# Side-chain requirements of a minibinder to a putative nickel-responsive regulator

An exposed β-sheet edge poses a double chemical problem. Its backbone amides and carbonyls need hydrogen-bond partners, while the adjoining face, where hydrophobic and polar side chains lie together, must be covered without leaving polar groups buried and unpaired. The site examined here, on a putative nickel-responsive regulator from Verrucomicrobiota, was of this kind.

The target sequence, which may represent one domain of the protein, was: MTDPAERVSITIPRSVLAKFDSMLADRGFANRSQAITEILNREIIEASSEKEEQVMAGTITLFYSTRRNNLQSTLSKIQRKHLAEVISSLHVQLEDDHIMEVLVVQGPAAKLRSISNELITCKGVKTGKLNLSSIIMPPLHQ

The starting minibinder, 64 residues long, was: MRFVVPGKYPVVVDFYLEGLDPELIQRKLVELGEAFDNAKSIEEIERTALEGLLRMMAEVMRSN

Structure prediction before any mutation:
Amino acid sequence: MTDPAERVSITIPRSVLAKFDSMLADRGFANRSQAITEILNREIIEASSEKEEQVMAGTITLFYSTRRNNLQSTLSKIQRKHLAEVISSLHVQLEDDHIMEVLVVQGPAAKLRSISNELITCKGVKTGKLNLSSIIMPPLHQ
Amino acid sequence: MRFVVPGKYPVVVDFYLEGLDPELIQRKLVELGEAFDNAKSIEEIERTALEGLLRMMAEVMRSN
Repeated sequence: MTDPAERVSITIPRSVLAKFDSMLADRGFANRSQAITEILNREIIEASSEKEEQVMAGTITLFYSTRRNNLQSTLSKIQRKHLAEVISSLHVQLEDDHIMEVLVVQGPAAKLRSISNELITCKGVKTGKLNLSSIIMPPLHQ
Repeated sequence: MRFVVPGKYPVVVDFYLEGLDPELIQRKLVELGEAFDNAKSIEEIERTALEGLLRMMAEVMRSN
């Protein structure tokens, strides 16, 4: 009884609801209520300021073309400013002169978001994403 | 330290930490490269890199 359910009525455009229902089947949710609750909880947790100061591990994934001569140098310079958080950089050589670069990072979530934003906003980065992980690496200094 | 893993999608990995065991890193990177060669989409490569690299780093740092 500590968390009773409450009935809520909402109106959603039919096309959006159809896409949502298809997503439920693909992700294995049993029903709309379960899926909506999970999505709401995830958004509430991500808005929590307490999580922003927790030390977390994760990856920053960048996708960009090598045709821009200064971009890799710029990205590397930014990473070197944050060696307390940036542990490793992986570069996957893709087709058509593109690179997927994955940074392994660990540090306070707010710092990781700041580093991610600095990298993602570099001119020439086509996409960028920070993924936080529940896997916690050992401290860098033992 | 810098490692190169050949394959369908060549991979270069830079580690900024000192004192890591290079033989352990090389073995784990070969495993990661095999996973990349078996991937069927860019999304699968991205997921493999996230999950595999974090797990590998945890193991490498733990053995240090």

All structures were modeled, and the effects on binding estimated from them have not been tested by experiment.

In the starting complex, the binder's second strand and flanking loops ran along the target's sheet, with binder P10, V12, D14 and Y16 forming backbone hydrogen bonds to target Q93, H91, S89 and I87, respectively. Two binder helices covered the face carrying target T59, L90, V92, M100 and V104, and the second reached the target loop around P138. Each variant was made from, and compared with, the best design so far, termed the incumbent.

(1) The mutation L50S shortened a leucine in the binder's second helix that had rested against target T59 and N131. The variant was predicted to bind far better and became the incumbent. S50 kept only the T59 contact, while binder I42 gained contact with target L94, binder M57 met target S88, and binder E46 formed a salt bridge with target K129. A small hydroxyl-bearing side chain probably suited this polar patch better than leucine and allowed the helix to settle against the sheet.

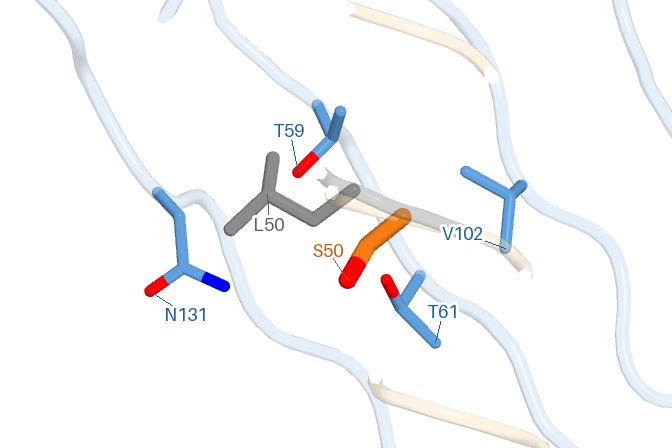
The L50S mutation, with the old side chain in gray, the new one in orange, and target T59, T61, V102 and N131 in blue. Only one of the repeated predictions is pictured each time, with dashes for its possible hydrogen bonds; the text counts only contacts that most of the models share.

(2) In the first helix, F36I replaced an aromatic ring that had lain over target L90 and V92. The calculation favored the change, which was carried forward. I36 touched V92 alone, and binder V11 lost its contact with that residue, but binder Y9 and I45 reached target L94 and binder S50 reached target V102. The smaller isoleucine may have preserved hydrophobic cover while letting neighboring parts of the binder fit more closely.

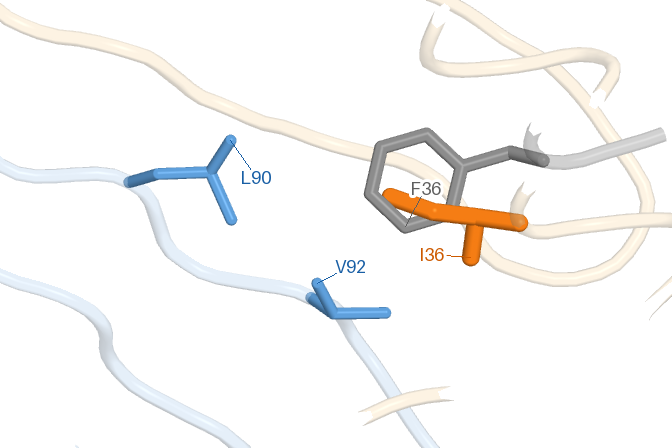
Binder F36I beside target L90 and V92.

(3) V11Q and D14H were introduced together in the binder strand, where V11 had contacted target L90 and D14 had paired with the backbone of target S89. Predicted binding was essentially unchanged, and the incumbent stood. Q11 lay against target L90 and V92, and H14 retained the backbone bond. Glutamine's methylene groups could plausibly stand in for valine, and main-chain pairing does not require a particular side chain.

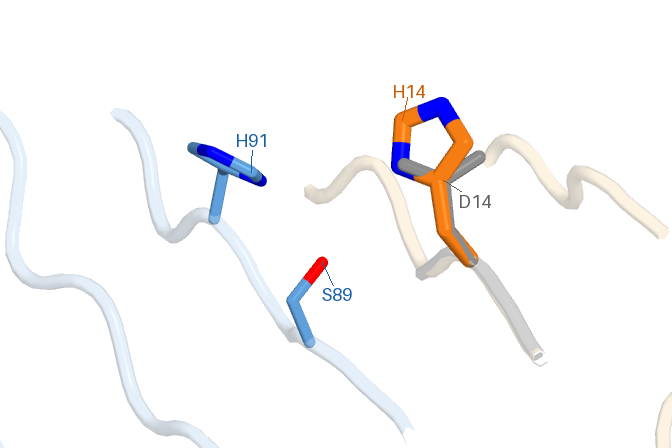
Binder D14H with target S89 and H91.

(4) V13L enlarged a strand residue in contact with target L90, and R62W replaced an arginine late in the second helix that had only grazed target P138. This variant was a better predicted binder, and both mutations entered the incumbent. L13 remained on L90, while W62 lay against target I136, M137 and P138 and hydrogen-bonded to the I136 backbone. Fuller packing over the sheet or the indole's hold on the loop could have contributed, but neither mutation was examined alone.

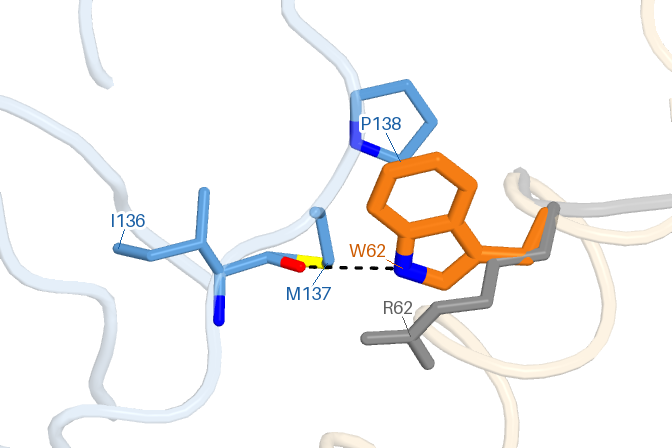
Binder R62W near target I136, M137 and P138, with the old binder superimposed on the new pose.

(5) R47E reversed a charge in the second helix at a position with no persistent target contact. The calculation was indifferent to it, and arginine was retained. The glutamate likewise stayed clear of the target, which probably explained why the sign of the charge mattered so little.

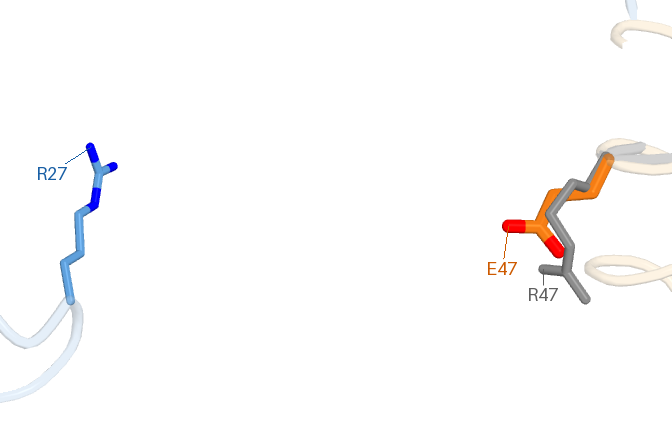
Binder R47E, shown with target R27.

(6) F15Y added a hydroxyl to the ring lying against target S88, while W62I removed the indole that engaged target I136, M137 and P138. The pair was predicted to bind about as well as the incumbent and was not adopted. Y15 kept the S88 contact. I62 lacked the hydrogen bond and merely brushed P138, although binder A58 gained contact with M137. Unless the tyrosine compensated, the tryptophan's contacts were dispensable, which raised the possibility that V13L had mattered in variant 4.

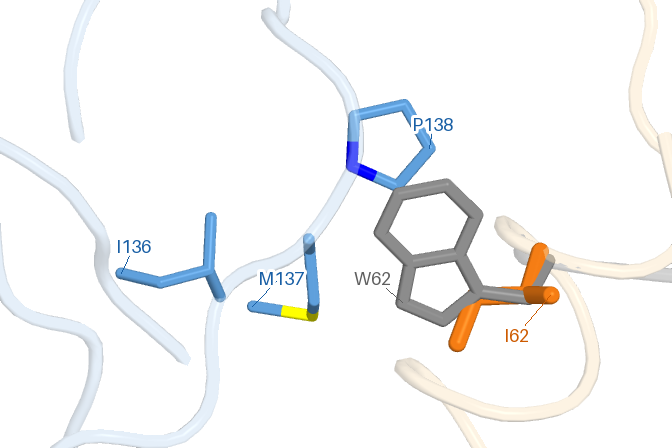
Binder W62I beside target I136, M137 and P138.

(7) F15K exchanged the same phenylalanine, next to target S88, for a flexible, charged residue. Predicted binding stayed level, leaving the incumbent in place. K15 made only marginal contact with target I87 and S88, but binder Y16 gained contacts with target Q79 and R80, and binder L17 formed a backbone hydrogen bond with I87. Either the ring had contributed little or the adjacent loop made up for its loss.

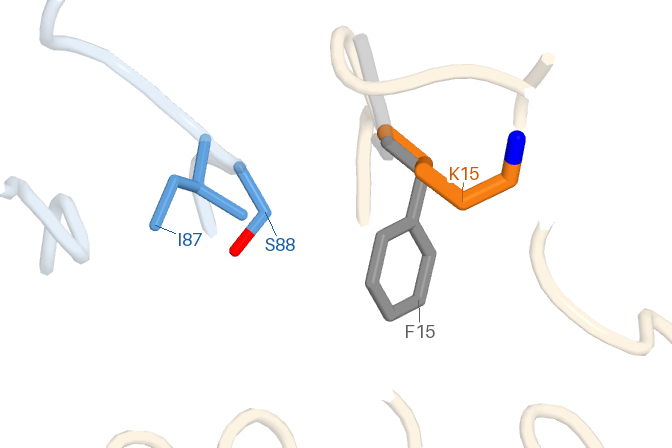
Binder F15K with target I87 and S88.

(8) P10I was combined with D14H. The proline had both touched target Q93 and bonded to its backbone, and the aspartate had paired with target S89. The variant was neither favored nor disfavored and was set aside. I10 and H14 reproduced those interactions, consistent with both positions serving mainly through their backbones.

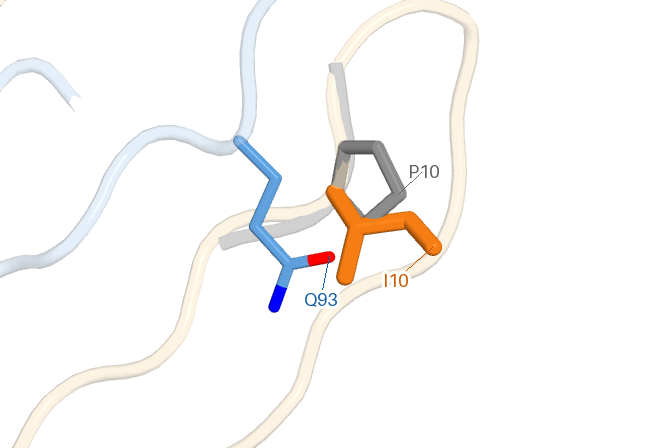
Binder P10I alongside target Q93.

(9) S50H and M61W enlarged two residues of the second helix, the serine beside target T59 and the methionine against target I87, M137 and P138. The result was a poorer predicted binder, and neither mutation was kept. H50 hydrogen-bonded to T59 and reached target N131. W61 touched target P138 and L140 but not I87 or M137, and binder W62 lost its hydrogen bond and its M137 contact. Renewed bulk at position 50 may have been unfavorable, as leucine had been, although disturbed packing on the target loop was also a plausible cause.

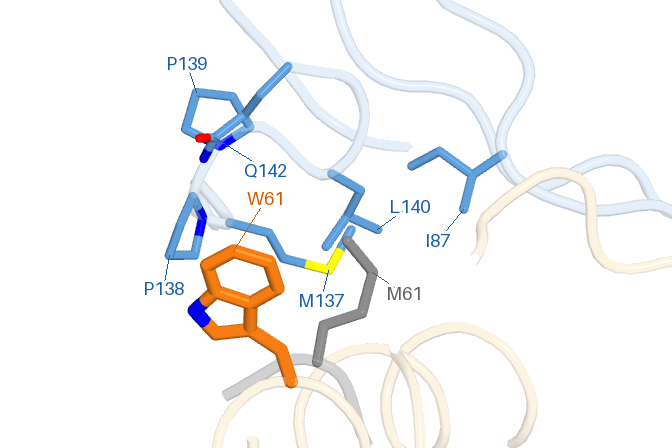
Binder M61W among target I87, M137, P138, P139, L140 and Q142.

(10) D14E lengthened by one methylene the acidic residue whose backbone paired with target S89. No appreciable change in binding was predicted, so aspartate remained. E14 made the same bond and no other contacts shifted, again suggesting a main-chain role for this position.

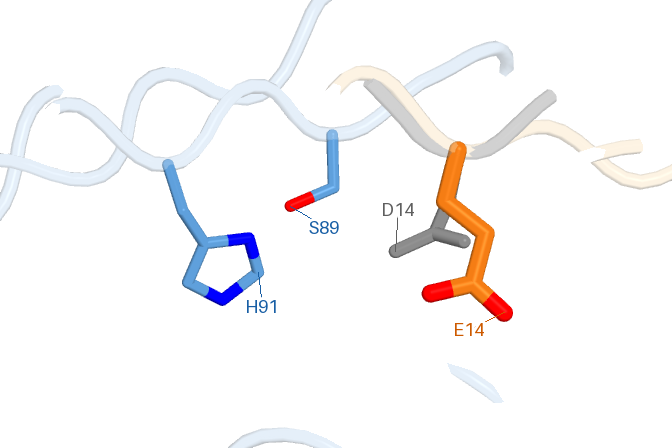
Binder D14E opposite target S89 and H91.

(11) L17F altered a loop residue that touched target L140, and A49K replaced a second-helix alanine lying just within reach of target L90, V92 and V102. The calculation strongly disfavored this variant, and it was discarded. F17 contacted target I87 and L140, whereas K49 found no stable partner. Despite some new contacts elsewhere, binder V11, I42 and I45 parted from target V92, M100 and L94, respectively. A long, charged side chain facing a close hydrophobic surface was the likelier cause, but an effect of the phenylalanine could not be excluded.

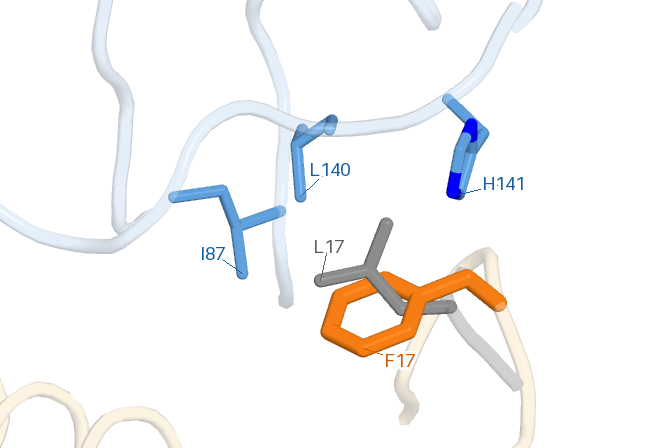
Binder L17F near target I87, L140 and H141.

(12) D14E, at the position paired with target S89, was next combined with L17P, which replaced the leucine touching target L140. The variant was predicted to bind comparably to the incumbent and did not displace it. E14 preserved the backbone bond and P17 contacted target I87 instead of L140, while binder F15 and M57 both lost contact with target S88. The loop apparently accommodated proline's restricted geometry.

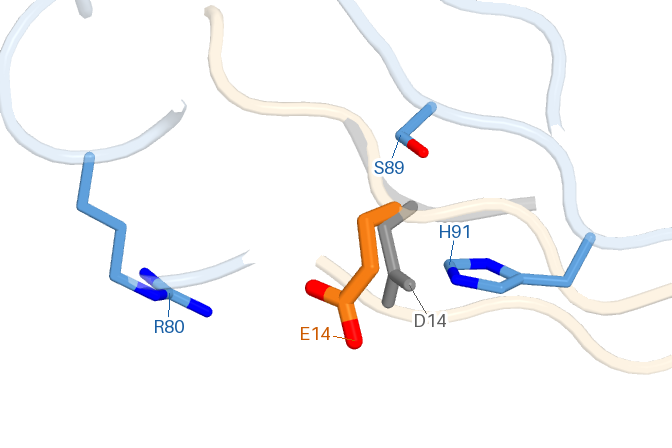
Binder D14E with target R80, S89 and H91.

(13) L17P again removed the leucine beside target L140, now together with G33S, at a first-helix position lacking any lasting target contact. The computed outcome was neutral, and neither mutation was carried forward. P17 touched target I87 and L140, S33 remained unengaged, and the same S88 contacts disappeared. Those contacts therefore seemed to be of little importance.

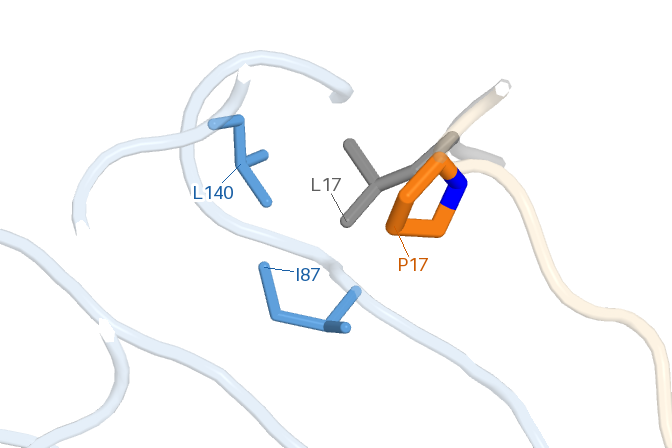
Binder L17P near target I87 and L140, with the old binder overlaid on the new pose.

(14) L29Q placed an amide in the first helix where leucine had lightly touched target L90. This variant was predicted to bind worse, and leucine was kept. Q29 had no consistent target contact, and binder V11 lost its contact with target V92. Such small changes did not fully explain the result. The leucine may have helped pack the binder's helix against its own strand, indirectly supporting the binding surface.

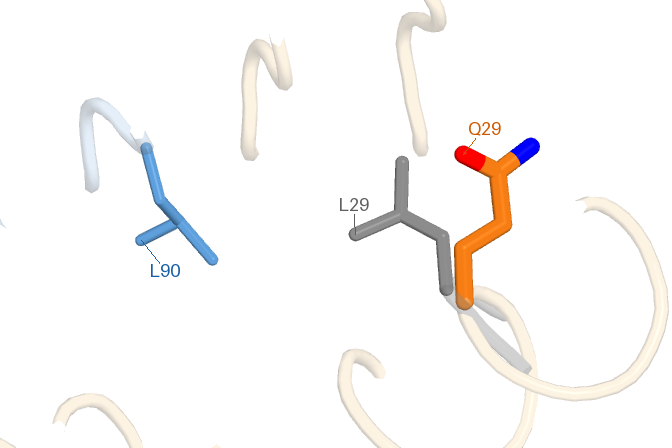
Binder L29Q, shown with target L90.

(15) A58V enlarged a second-helix alanine at the fringe of target M137. Predicted binding was much the same, and the incumbent was retained. V58 made contact with both I135 and M137 of the target. Any benefit from this peripheral packing may have been small, or offset by valine's lower helix propensity.

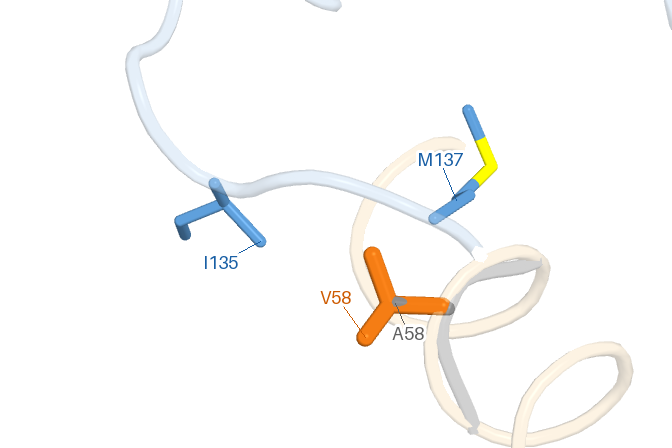
Binder A58V beside target I135 and M137.

(16) Y16W replaced the loop tyrosine that had nestled against target L83, V86, I87 and S88 and bonded to the I87 backbone. The calculation showed no clear preference, so tyrosine stayed. W16 covered the same residues without the backbone bond, suggesting that either aromatic ring could occupy this largely hydrophobic patch.

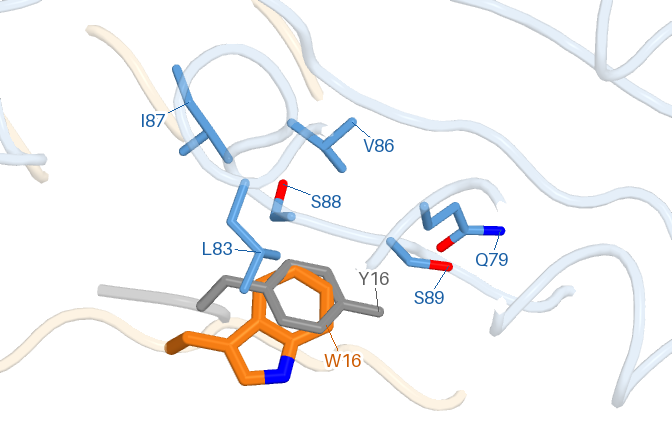
Binder Y16W among target Q79, L83, V86, I87, S88 and S89.

The best design of the series was variant 4, which carried V13L, F36I, L50S and R62W. It was predicted to bind far better than the starting design, and its interface was modeled with confidence.

Its sequence was: MRFVVPGKYPVVLDFYLEGLDPELIQRKLVELGEAIDNAKSIEEIERTASEGLLRMMAEVMWSN

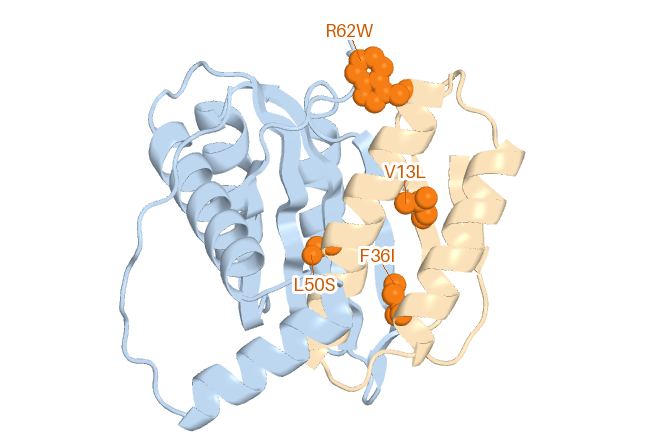
The whole final complex, with the target in pale blue, the binder in pale orange, and the side chains that differ from the start as orange spheres.

Overall, the predictions favored a binder that paired with the target's sheet edge through the backbones of positions 10, 12, 14 and 16 and covered the adjoining face with moderately sized hydrophobic residues. Binder V11, L13, I36 and L53 lay over the patch around target L90 and V92, binder I42 and I45 over target L94 and M100, and an aromatic residue at position 16 against target L83 and V86. Binder M61 and W62 met the target loop around P138, although the tryptophan appeared replaceable. Positions 10, 14, 15, 47 and 58 tolerated the substitutions examined.

The clearest predicted preferences were for serine over leucine at binder position 50, opposite target T59, for isoleucine over phenylalanine at 36, and for leucine over glutamine at 29. Less certainly, because the evidence came from paired mutations, the calculation favored keeping a small nonpolar residue at 49 and methionine at 61. It argued against bulk over the target's polar T59 and N131 patch, and against charged or polar replacements for the helix residues facing target L90.